# Shaping a nanobody against a bacterial nucleotidyltransferase

The starting design is a 112-residue nanobody that sits against helices and neighboring loops of a nucleotidyltransferase family protein from Actinomycetes. All structures and binding effects here are computed, and none has been tested in the laboratory.

Target sequence: MTTGLLLAAGAGRRMGRPKALVEGWLAHAVATLAGCDDVVVVLGAQAEDARPLLDPFDVTVVVAADWDEGMGASLAAGLAHVAHGGATRCLVTLVDLPDVGSDVVARLLAEPDQPDVLARAAYDGVPGHPVLLGREHWAGVLAISVGDRGARDYLRDHPPTLVECGDLATGVDVDQ

Starting nanobody: EVQLVESGGGLVQAGGSLRLSCVASGITGELEFMAWYRQPPGNERDWVATITGRKIKYADSVKGRFTVSRDNAKNTLYLQMNSLEPEDTATYYCWDILRGIWGQGTLVTVSS

The two are predicted to dock like this:
Amino acid sequence: MTTGLLLAAGAGRRMGRPKALVEGWLAHAVATLAGCDDVVVVLGAQAEDARPLLDPFDVTVVVAADWDEGMGASLAAGLAHVAHGGATRCLVTLVDLPDVGSDVVARLLAEPDQPDVLARAAYDGVPGHPVLLGREHWAGVLAISVGDRGARDYLRDHPPTLVECGDLATGVDVDQ
Amino acid sequence: EVQLVESGGGLVQAGGSLRLSCVASGITGELEFMAWYRQPPGNERDWVATITGRKIKYADSVKGRFTVSRDNAKNTLYLQMNSLEPEDTATYYCWDILRGIWGQGTLVTVSS
């Protein structure tokens, strides 16, 4: 059982607005996760404005109260929620990846359905998102996901399998 | 290139029925993530229904009256609208969510 975790809490300071409020981005990101058994969306900045954009979808919304501390706080809020359920894998993605489609997600989901799986998408050898975290990794990721520190230090110390997706997408996030 | 064309709109009396079609061209896969929206005159677009794979979700205002179906062999999404009310008057659009593409719309007018 795999839960898709969408991180969409940030204020989008370089864009001048939360990225969750960019037309089509939230819907697109949720749609890419349809291969997962369920979807959790983490909101933060202007969550009341973003929540109605999720009405078309069957998702669980988590509002990260400390979203302004950074990505680590958002990941921790979302992953802690996922940990209370029965999923064995969590696929983490970001709202600012409009070129990353459901085909990338499908390729990552083809990795072993094992609680120790650790994989991430790569684009012409450059690691990016989504990241697939088996349940055995969640406690370690949670322990370091504070403030603006996401999973990076964990993945440095526990190298994931790189799943090449350069044929499907560029994997580039959008800041403007 | 993918294009979406809606059809089947028109004038209908309250209590009547219409079936809208959204035909996709240039598609190389299935219509996996599609939605119907509507824009009442002078208002913003409102969500009507979403189809995601085999799951369908409806807005409360249309639940029980509208039914979405899909024919992948014809690359066509349908919206069956029954028990139409004047408040259903709008331009109806289909949306391919993953491809980010909207159709041109088809006007439905429900008279009392």
């Amino acid at each position: 059982m795999t839960t898709g975790l969408l991180l969409a809490a940030g204020a989008g300071r370089r864009m001048g607005r939360p990225k969750a409020l960019v037309e089509g981005w939230l819907a697109h990101a949720v749609a890419t996760l349809a291969g997962c058994d369920d979807v959790v969306v983490v909101l933060g900045a202007q969550a009341e404005d973003a929540r109605p954009l999720l009405d078309p979808f069957d998702v669980t919304v988590v509002v990260a109260a400390d979203w302004d501390e950074g990505m680590g706080a958002s990941l921790a809020a979302g992953l802690a929620h996922v940990a209370h359920g029965g999923a064995t894998r969590c696929l983490v993605t970001l709202v600012d990846l409009p070129d990353v489609g459901s085909d990338v997600v499908a390729r990552l989901l083809a990795e072993p359905d094992q609680p120790d799986v650790l994989a991430r998408a790569a684009y012409d050898g450059v690691p990016g998102h989504p990241v697939l975290l088996g349940r055995e990794h969640w406690a370690g990721v949670l322990a370091i996901s504070v403030g603006d520190r996401g999973a990076r230090d964990y993945l440095r110390d526990h190298p994931p399998t790189l799943v090449e997706c350069g044929d499907l997408a560029t994997g580039v996030d959008v800041d403007q | 290139e993918v294009q979406l064309v809606e059809s089947g709109g028109g004038l209908v009396q309250a209590g009547g029925s219409l079936r809208l079609s959204c035909v996709a061209s240039g598609i190389t896969g299935e219509l996996e993530f599609m939605a119907w929206y509507r824009q009442p005159p002078g208002n913003e677009r409102d969500w009507v229904a979403t189809i995601t794979g085999r799951k369908i979700k409806y807005a409360d205002s249309v639940k029980g009256r509208f039914t979405v179906s899909r024919d992948n062999a014809k690359n066509t999404l349908y919206l069956q609208m029954n028990s139409l009310e004047p408040e259903d008057t709008a331009t109806y659009y289909c949306w391919d969510i993953l491809r980010g593409i909207w159709g041109q719309g088809t006007l439905v007018t429900v008279s009392s």

Numbering runs sequentially along each chain, not by an antibody scheme. The binder's CDR3 residues Trp95, Ile97 and Leu98 cover the target's Gly24, Ala27, Ala31, Thr32 and Phe57, while Phe33 in CDR1 rests on the target's Ala31 and Ala34. Framework Trp47 and the CDR2 residues Thr50 and Lys57 meet the target's stretch from Asp55 to Asp58.

Each round changes the binder and is compared with the best design so far.

## Round 1: methionine in place of Gly100

Q: What does methionine do at this CDR3 position?

A: It is predicted to strengthen binding, and is kept. Glycine makes no steady contact, whereas methionine reaches the target's Gly24, His28 and Pro98, probably burying more surface. The binder's Trp102 also gains a hydrogen bond to the target's Glu23.

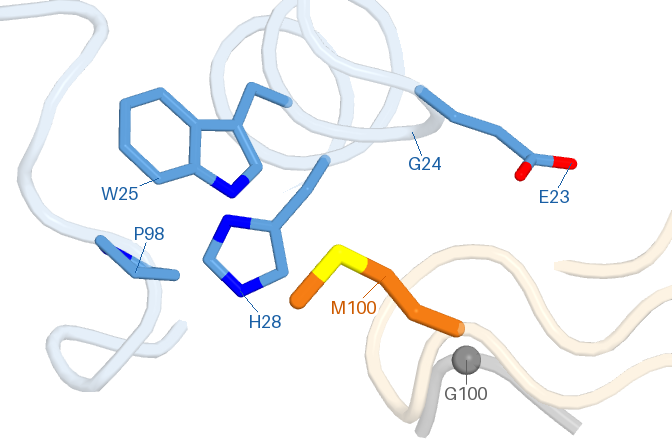
Methionine (orange) in place of Gly100 (gray), with the target's Glu23, Gly24, His28 and Pro98 in blue. These views use one predicted model apiece and draw its polar contacts as dashes; the text follows the consensus of the predictions, so the two can differ.

## Round 2: aspartate in place of Leu98

Q: How does an acidic side chain fare here in CDR3?

A: The calculation disfavors it. Leucine lies against the target's His28, Ala31 and Thr32; aspartate leaves that packing to hydrogen-bond with the target's Ser102. The new bonds apparently do not repay the lost nonpolar contact.

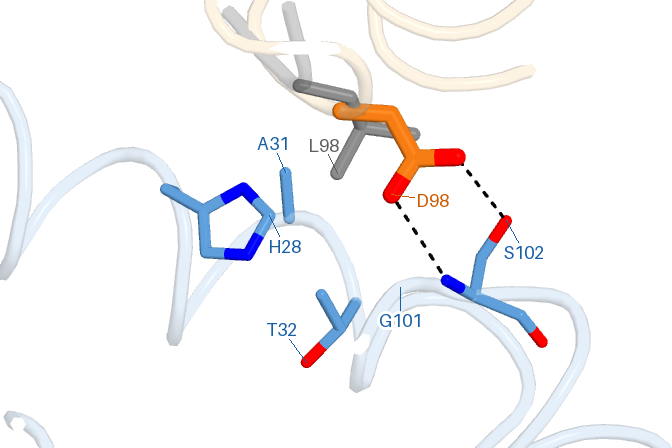
Aspartate in place of Leu98, with the target's Ala31, Thr32 and Ser102.

## Round 3: leucine in place of Thr50

Q: What follows from a larger side chain here in CDR2?

A: Binding is predicted to weaken. Leucine presses on the target's Pro56 and Phe57, which threonine only grazes in this model. However, the binder's Lys57 and Ile97 lose contacts with that phenylalanine, suggesting that the bulk disturbs its neighbors.

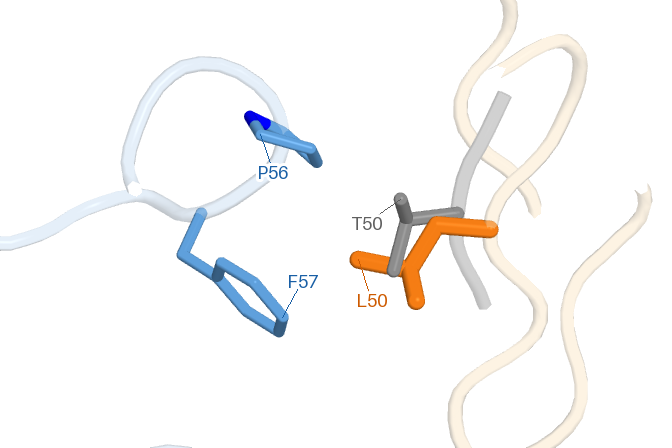
Leucine in place of Thr50, with the target's Pro56 and Phe57.

## Round 4: alanine in place of Thr50

Q: And a smaller side chain?

A: Alanine is predicted to be tolerated but brings no gain, so threonine stays. It touches the target's Pro56, and threonine's contact in this design is faint, so perhaps little is given up.

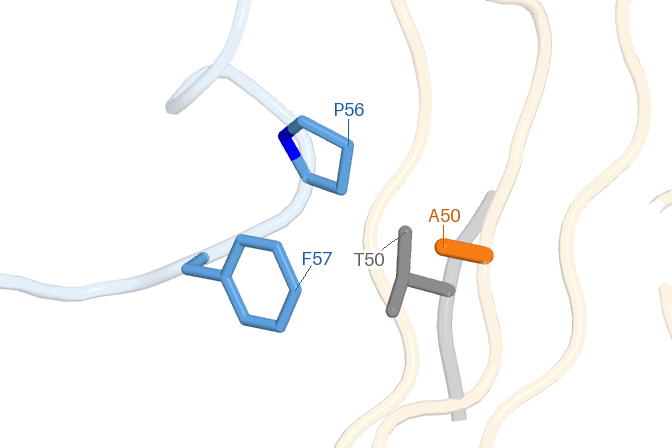
Alanine in place of Thr50, with the target's Pro56 and Phe57.

## Round 5: arginine in place of Phe33, methionine in place of Leu98

Q: How do these CDR1 and CDR3 changes fare together?

A: The pair is predicted to be damaging. Arginine hydrogen-bonds to the backbone of the target's Ala31 but gives up Ala34. Methionine keeps leucine's packing, yet loses its backbone hydrogen bond to the target's His28. Either change could be responsible.

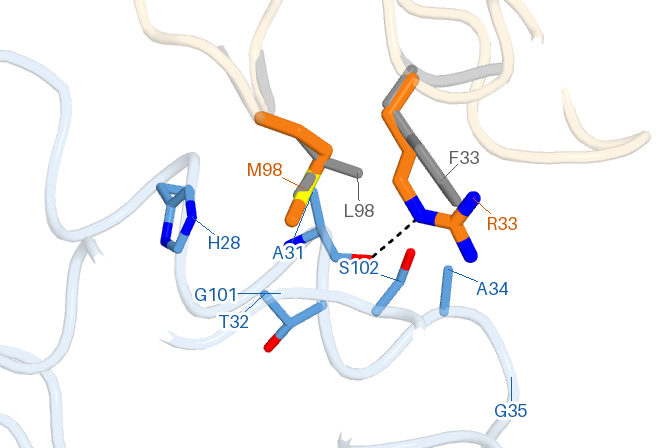
Arginine in place of Phe33 and methionine in place of Leu98, with the target's His28, Ala31 and Ala34.

## Round 6: isoleucine in place of Leu98

Q: What does leucine's isomer do?

A: Predicted binding is about unchanged, and leucine stays. Isoleucine no longer packs against the target's His28, but retains the backbone hydrogen bond to it and still covers Ala31 and Thr32.

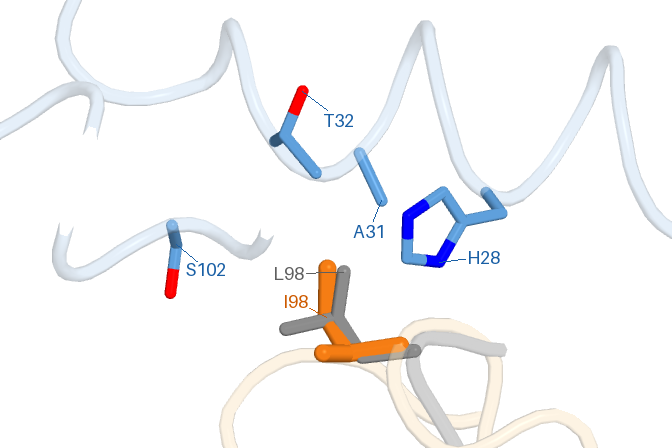
Isoleucine in place of Leu98, with the target's His28, Ala31 and Thr32.

## Round 7: valine in place of Leu98

Q: What about the shorter valine?

A: It is strongly disfavored by the calculation. Valine touches the same target residues as isoleucine, so the contacts do not explain the drop.

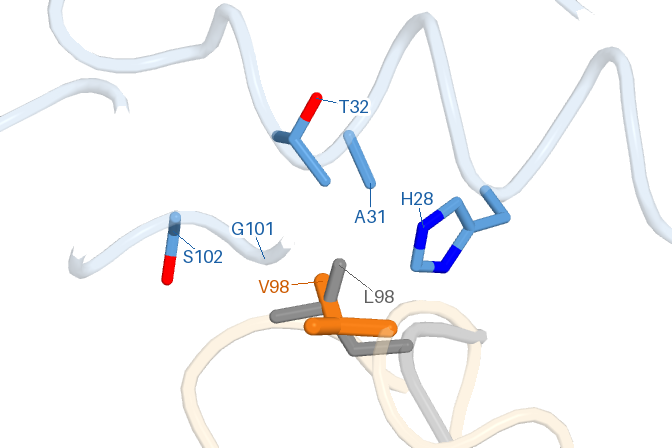
Valine in place of Leu98, with the target's His28, Ala31 and Thr32.

## Round 8: tyrosine in place of Phe33, leucine in place of Gly53

Q: What comes of changing CDR1 and CDR2 together?

A: The calculation favors the pair, and both are carried forward. Tyrosine keeps the target's Ala31 and Ala34 and adds Phe57. Leu53, like the glycine before it, makes no steady contact. This round alone cannot divide the credit.

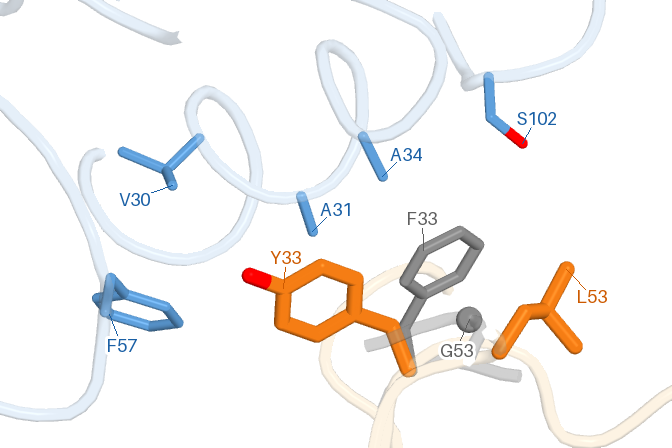
Tyrosine in place of Phe33 and leucine in place of Gly53, with the target's Ala31, Ala34 and Phe57.

## Round 9: phenylalanine in place of Tyr33, aspartate in place of Ile97

Q: What if CDR1 loses a hydroxyl while CDR3 gains a charge?

A: Binding is predicted to weaken greatly. Phenylalanine keeps tyrosine's partners. Aspartate gains a backbone hydrogen bond to the target's His28 but abandons Ala27, Ala31 and Phe57. A charge plausibly suits that nonpolar patch poorly, though both changes may contribute.

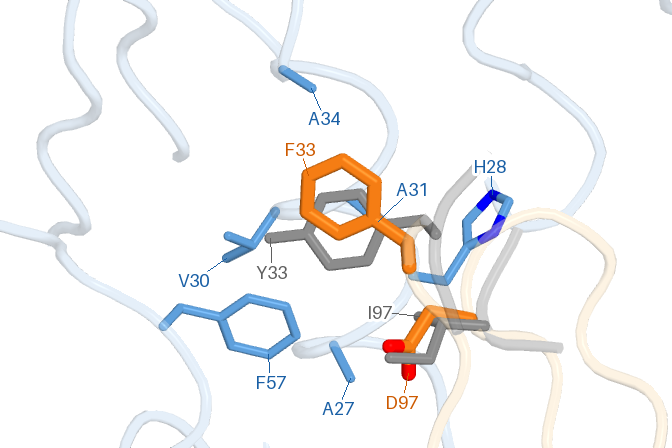
Phenylalanine in place of Tyr33 and aspartate in place of Ile97, with the target's Ala27, Ala31 and Phe57.

## Round 10: aspartate in place of Leu98

Q: How does aspartate fare with Tyr33 and Leu53 present?

A: It is again predicted to be damaging. As before, it trades leucine's packing on the target's Ala31 and Thr32 for hydrogen bonds to Ser102. The binder's Thr50 also loses a hydrogen bond, and its Lys55 a salt bridge.

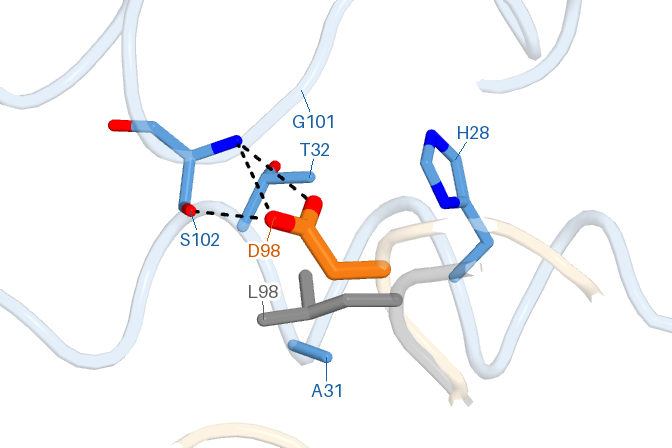
Aspartate in place of Leu98, with the target's Thr32, Gly101 and Ser102.

## Round 11: serine in place of Thr50

Q: What does removing threonine's methyl group do?

A: The calculation strongly disfavors it. Serine preserves threonine's hydrogen bond to the backbone of the target's Pro56. The binder's Tyr33 slips off the target's Phe57, but other contacts form, leaving the size of the loss unexplained.

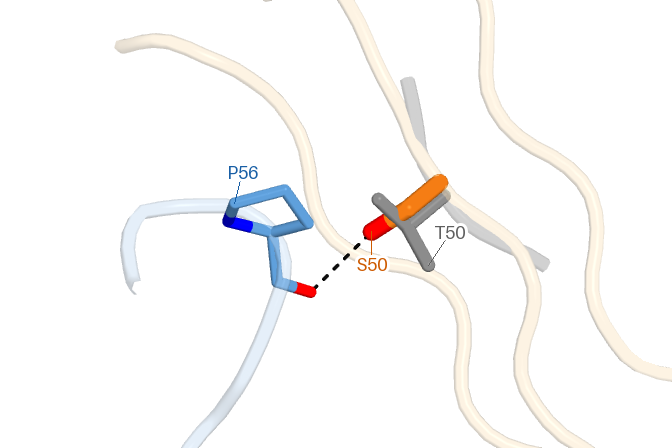
Serine in place of Thr50, with the target's Pro56.

## Round 12: arginine in place of both Tyr33 and Ile97

Q: How does the interface respond to positive charges at these positions?

A: They are predicted to be very damaging. The original residues share the target's Ala31 and Phe57, a surface probably unsuited to charge. The variant cannot be placed reliably on the target, so its contacts are unknown.

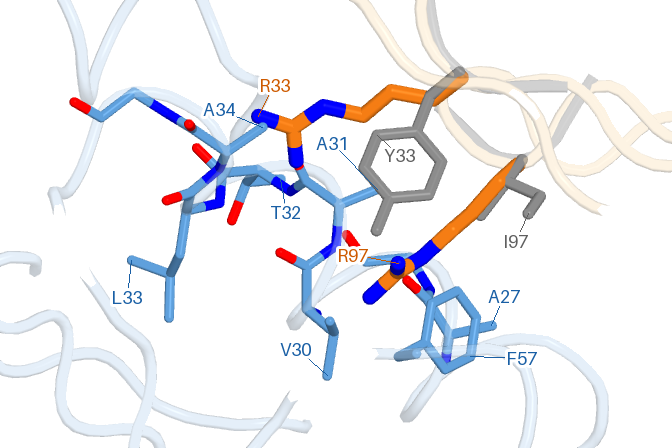
Arginine in place of Tyr33 and Ile97, laid onto the earlier design's pose, with the target's Ala27, Ala31, Ala34 and Phe57.

## Round 13: phenylalanine in place of Tyr33

Q: What happens when only the hydroxyl is removed?

A: Predicted binding weakens, which supports a role for tyrosine in round 8. Both rings touch the target's Ala31, Ala34 and Phe57, but the binder's Ile97 now loses Ala31. The hydroxyl may help indirectly, by settling the surrounding packing.

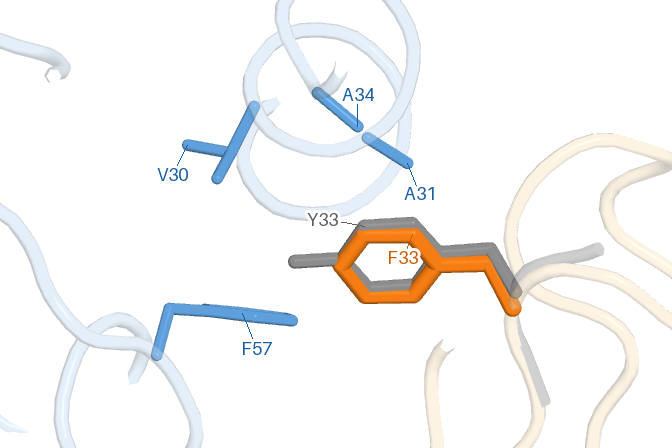
Phenylalanine in place of Tyr33, with the target's Ala31, Ala34 and Phe57.

## Round 14: leucine in place of Ile97

Q: What is the effect of moving this side chain's branch?

A: A large loss of binding is predicted. Both isomers touch the target's Ala27, Ala31 and Phe57, so the contacts offer no explanation.

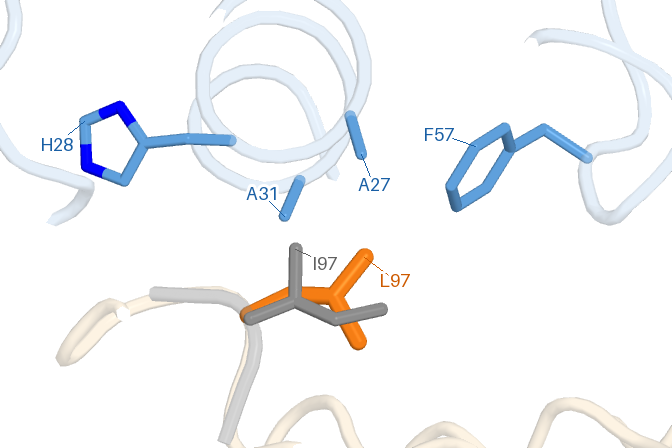
Leucine in place of Ile97, with the target's Ala27, Ala31 and Phe57.

## Round 15: glutamine in place of Lys57, valine in place of Ile97

Q: How do these CDR2 and CDR3 changes fare together?

A: They are heavily disfavored by the calculation. Glutamine loses lysine's salt bridge to the target's Asp58 and its hydrogen bonds to the backbone of Asp55 and Phe57. Valine falls short of the target's Phe57. Either loss could matter.

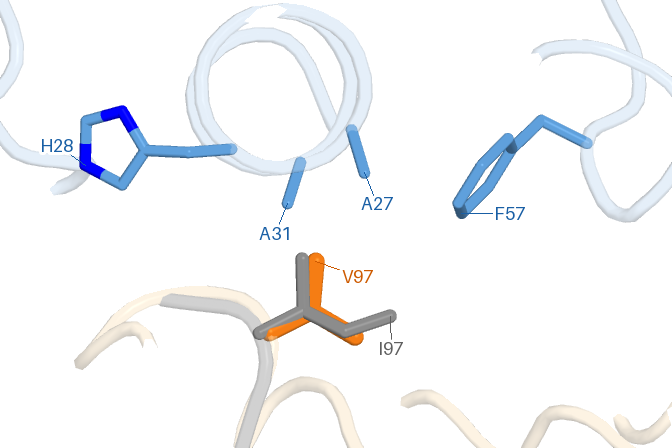
Valine in place of Ile97, with the target's Ala27, Ala31 and Phe57.

## Round 16: leucine in place of Thr52

Q: What does a larger nonpolar residue do at this CDR2 position?

A: It is predicted to be advantageous, and is kept. Threonine has no steady partner, while leucine lies on the target's Ala31, Ala34 and Phe57, probably covering that patch more fully. The binder's Tyr33 gives up the latter two and hydrogen-bonds to the target's Ser102.

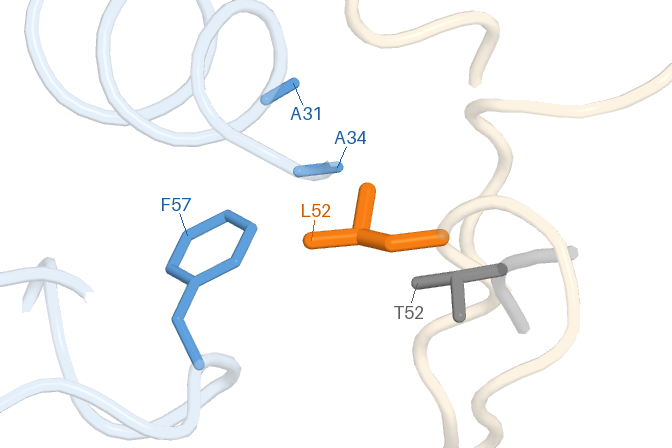
Leucine in place of Thr52, with the target's Ala31, Ala34 and Phe57.

## Round 17: leucine in place of Ile97

Q: How does this change fare with Leu52 present?

A: This time it is predicted to be tolerated, without gain, so isoleucine stays. Leucine again keeps the target's Ala27, Ala31 and Phe57. The binder's Leu52, which shares part of that patch, may make the exact shape less critical.

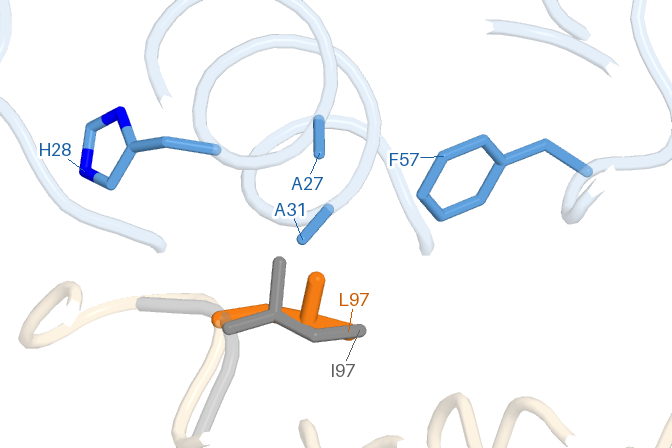
Leucine in place of Ile97, with the target's Ala27, Ala31 and Phe57.

## Round 18: valine in place of Leu98

Q: And valine here, in the same design?

A: The calculation finds little difference, and leucine stays. Valine keeps the target's Ala31 and Thr32, adds Gly101, and swaps packing on His28 for a backbone hydrogen bond. The contrast with round 7 suggests that its effect depends on the surrounding design.

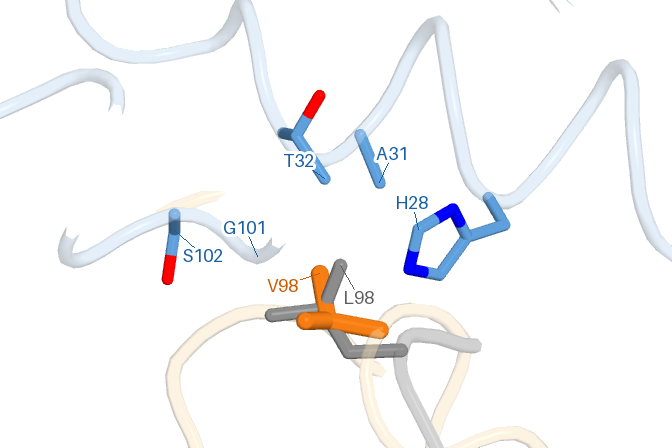
Valine in place of Leu98, with the target's His28, Ala31, Thr32 and Gly101.

## The final design

The best design overall comes from round 16 and carries the new residues Tyr33, Leu52, Leu53 and Met100. It is predicted to bind far better than the start, with a confidently modeled interface in which Leu53 also touches the target's Ala34.

Final nanobody: EVQLVESGGGLVQAGGSLRLSCVASGITGELEYMAWYRQPPGNERDWVATILLRKIKYADSVKGRFTVSRDNAKNTLYLQMNSLEPEDTATYYCWDILRMIWGQGTLVTVSS

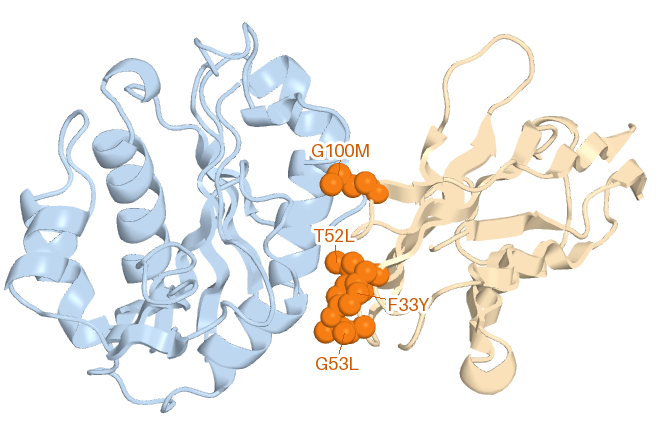
The final complex, with the target pale blue, the binder pale orange and the side chains that differ from the start as orange spheres.

## What this target wants from a binder

The predictions favor nonpolar cover over the target's Ala27, Ala31, Thr32, Ala34 and Phe57, supplied by the binder's Leu52, Ile97 and Leu98. They prefer tyrosine to phenylalanine at binder position 33, and a long nonpolar side chain such as methionine at 100, reaching the target's Gly24 and His28.

At the target's Asp55 to Asp58, the favored design retains the binder's Trp47 for packing, Thr50 for a backbone hydrogen bond and Lys57 for hydrogen bonds and a salt bridge. Trp95 continues to cover the target's Gly24 and Ala27.

The calculations argue against aspartate at binder position 98 and against leucine or serine at 50. Charges at 33 or 97 also look unwise, though they appear only in paired changes. Even conservative changes at 97 and 98 can be costly in one design and harmless in another, so each needs checking in context.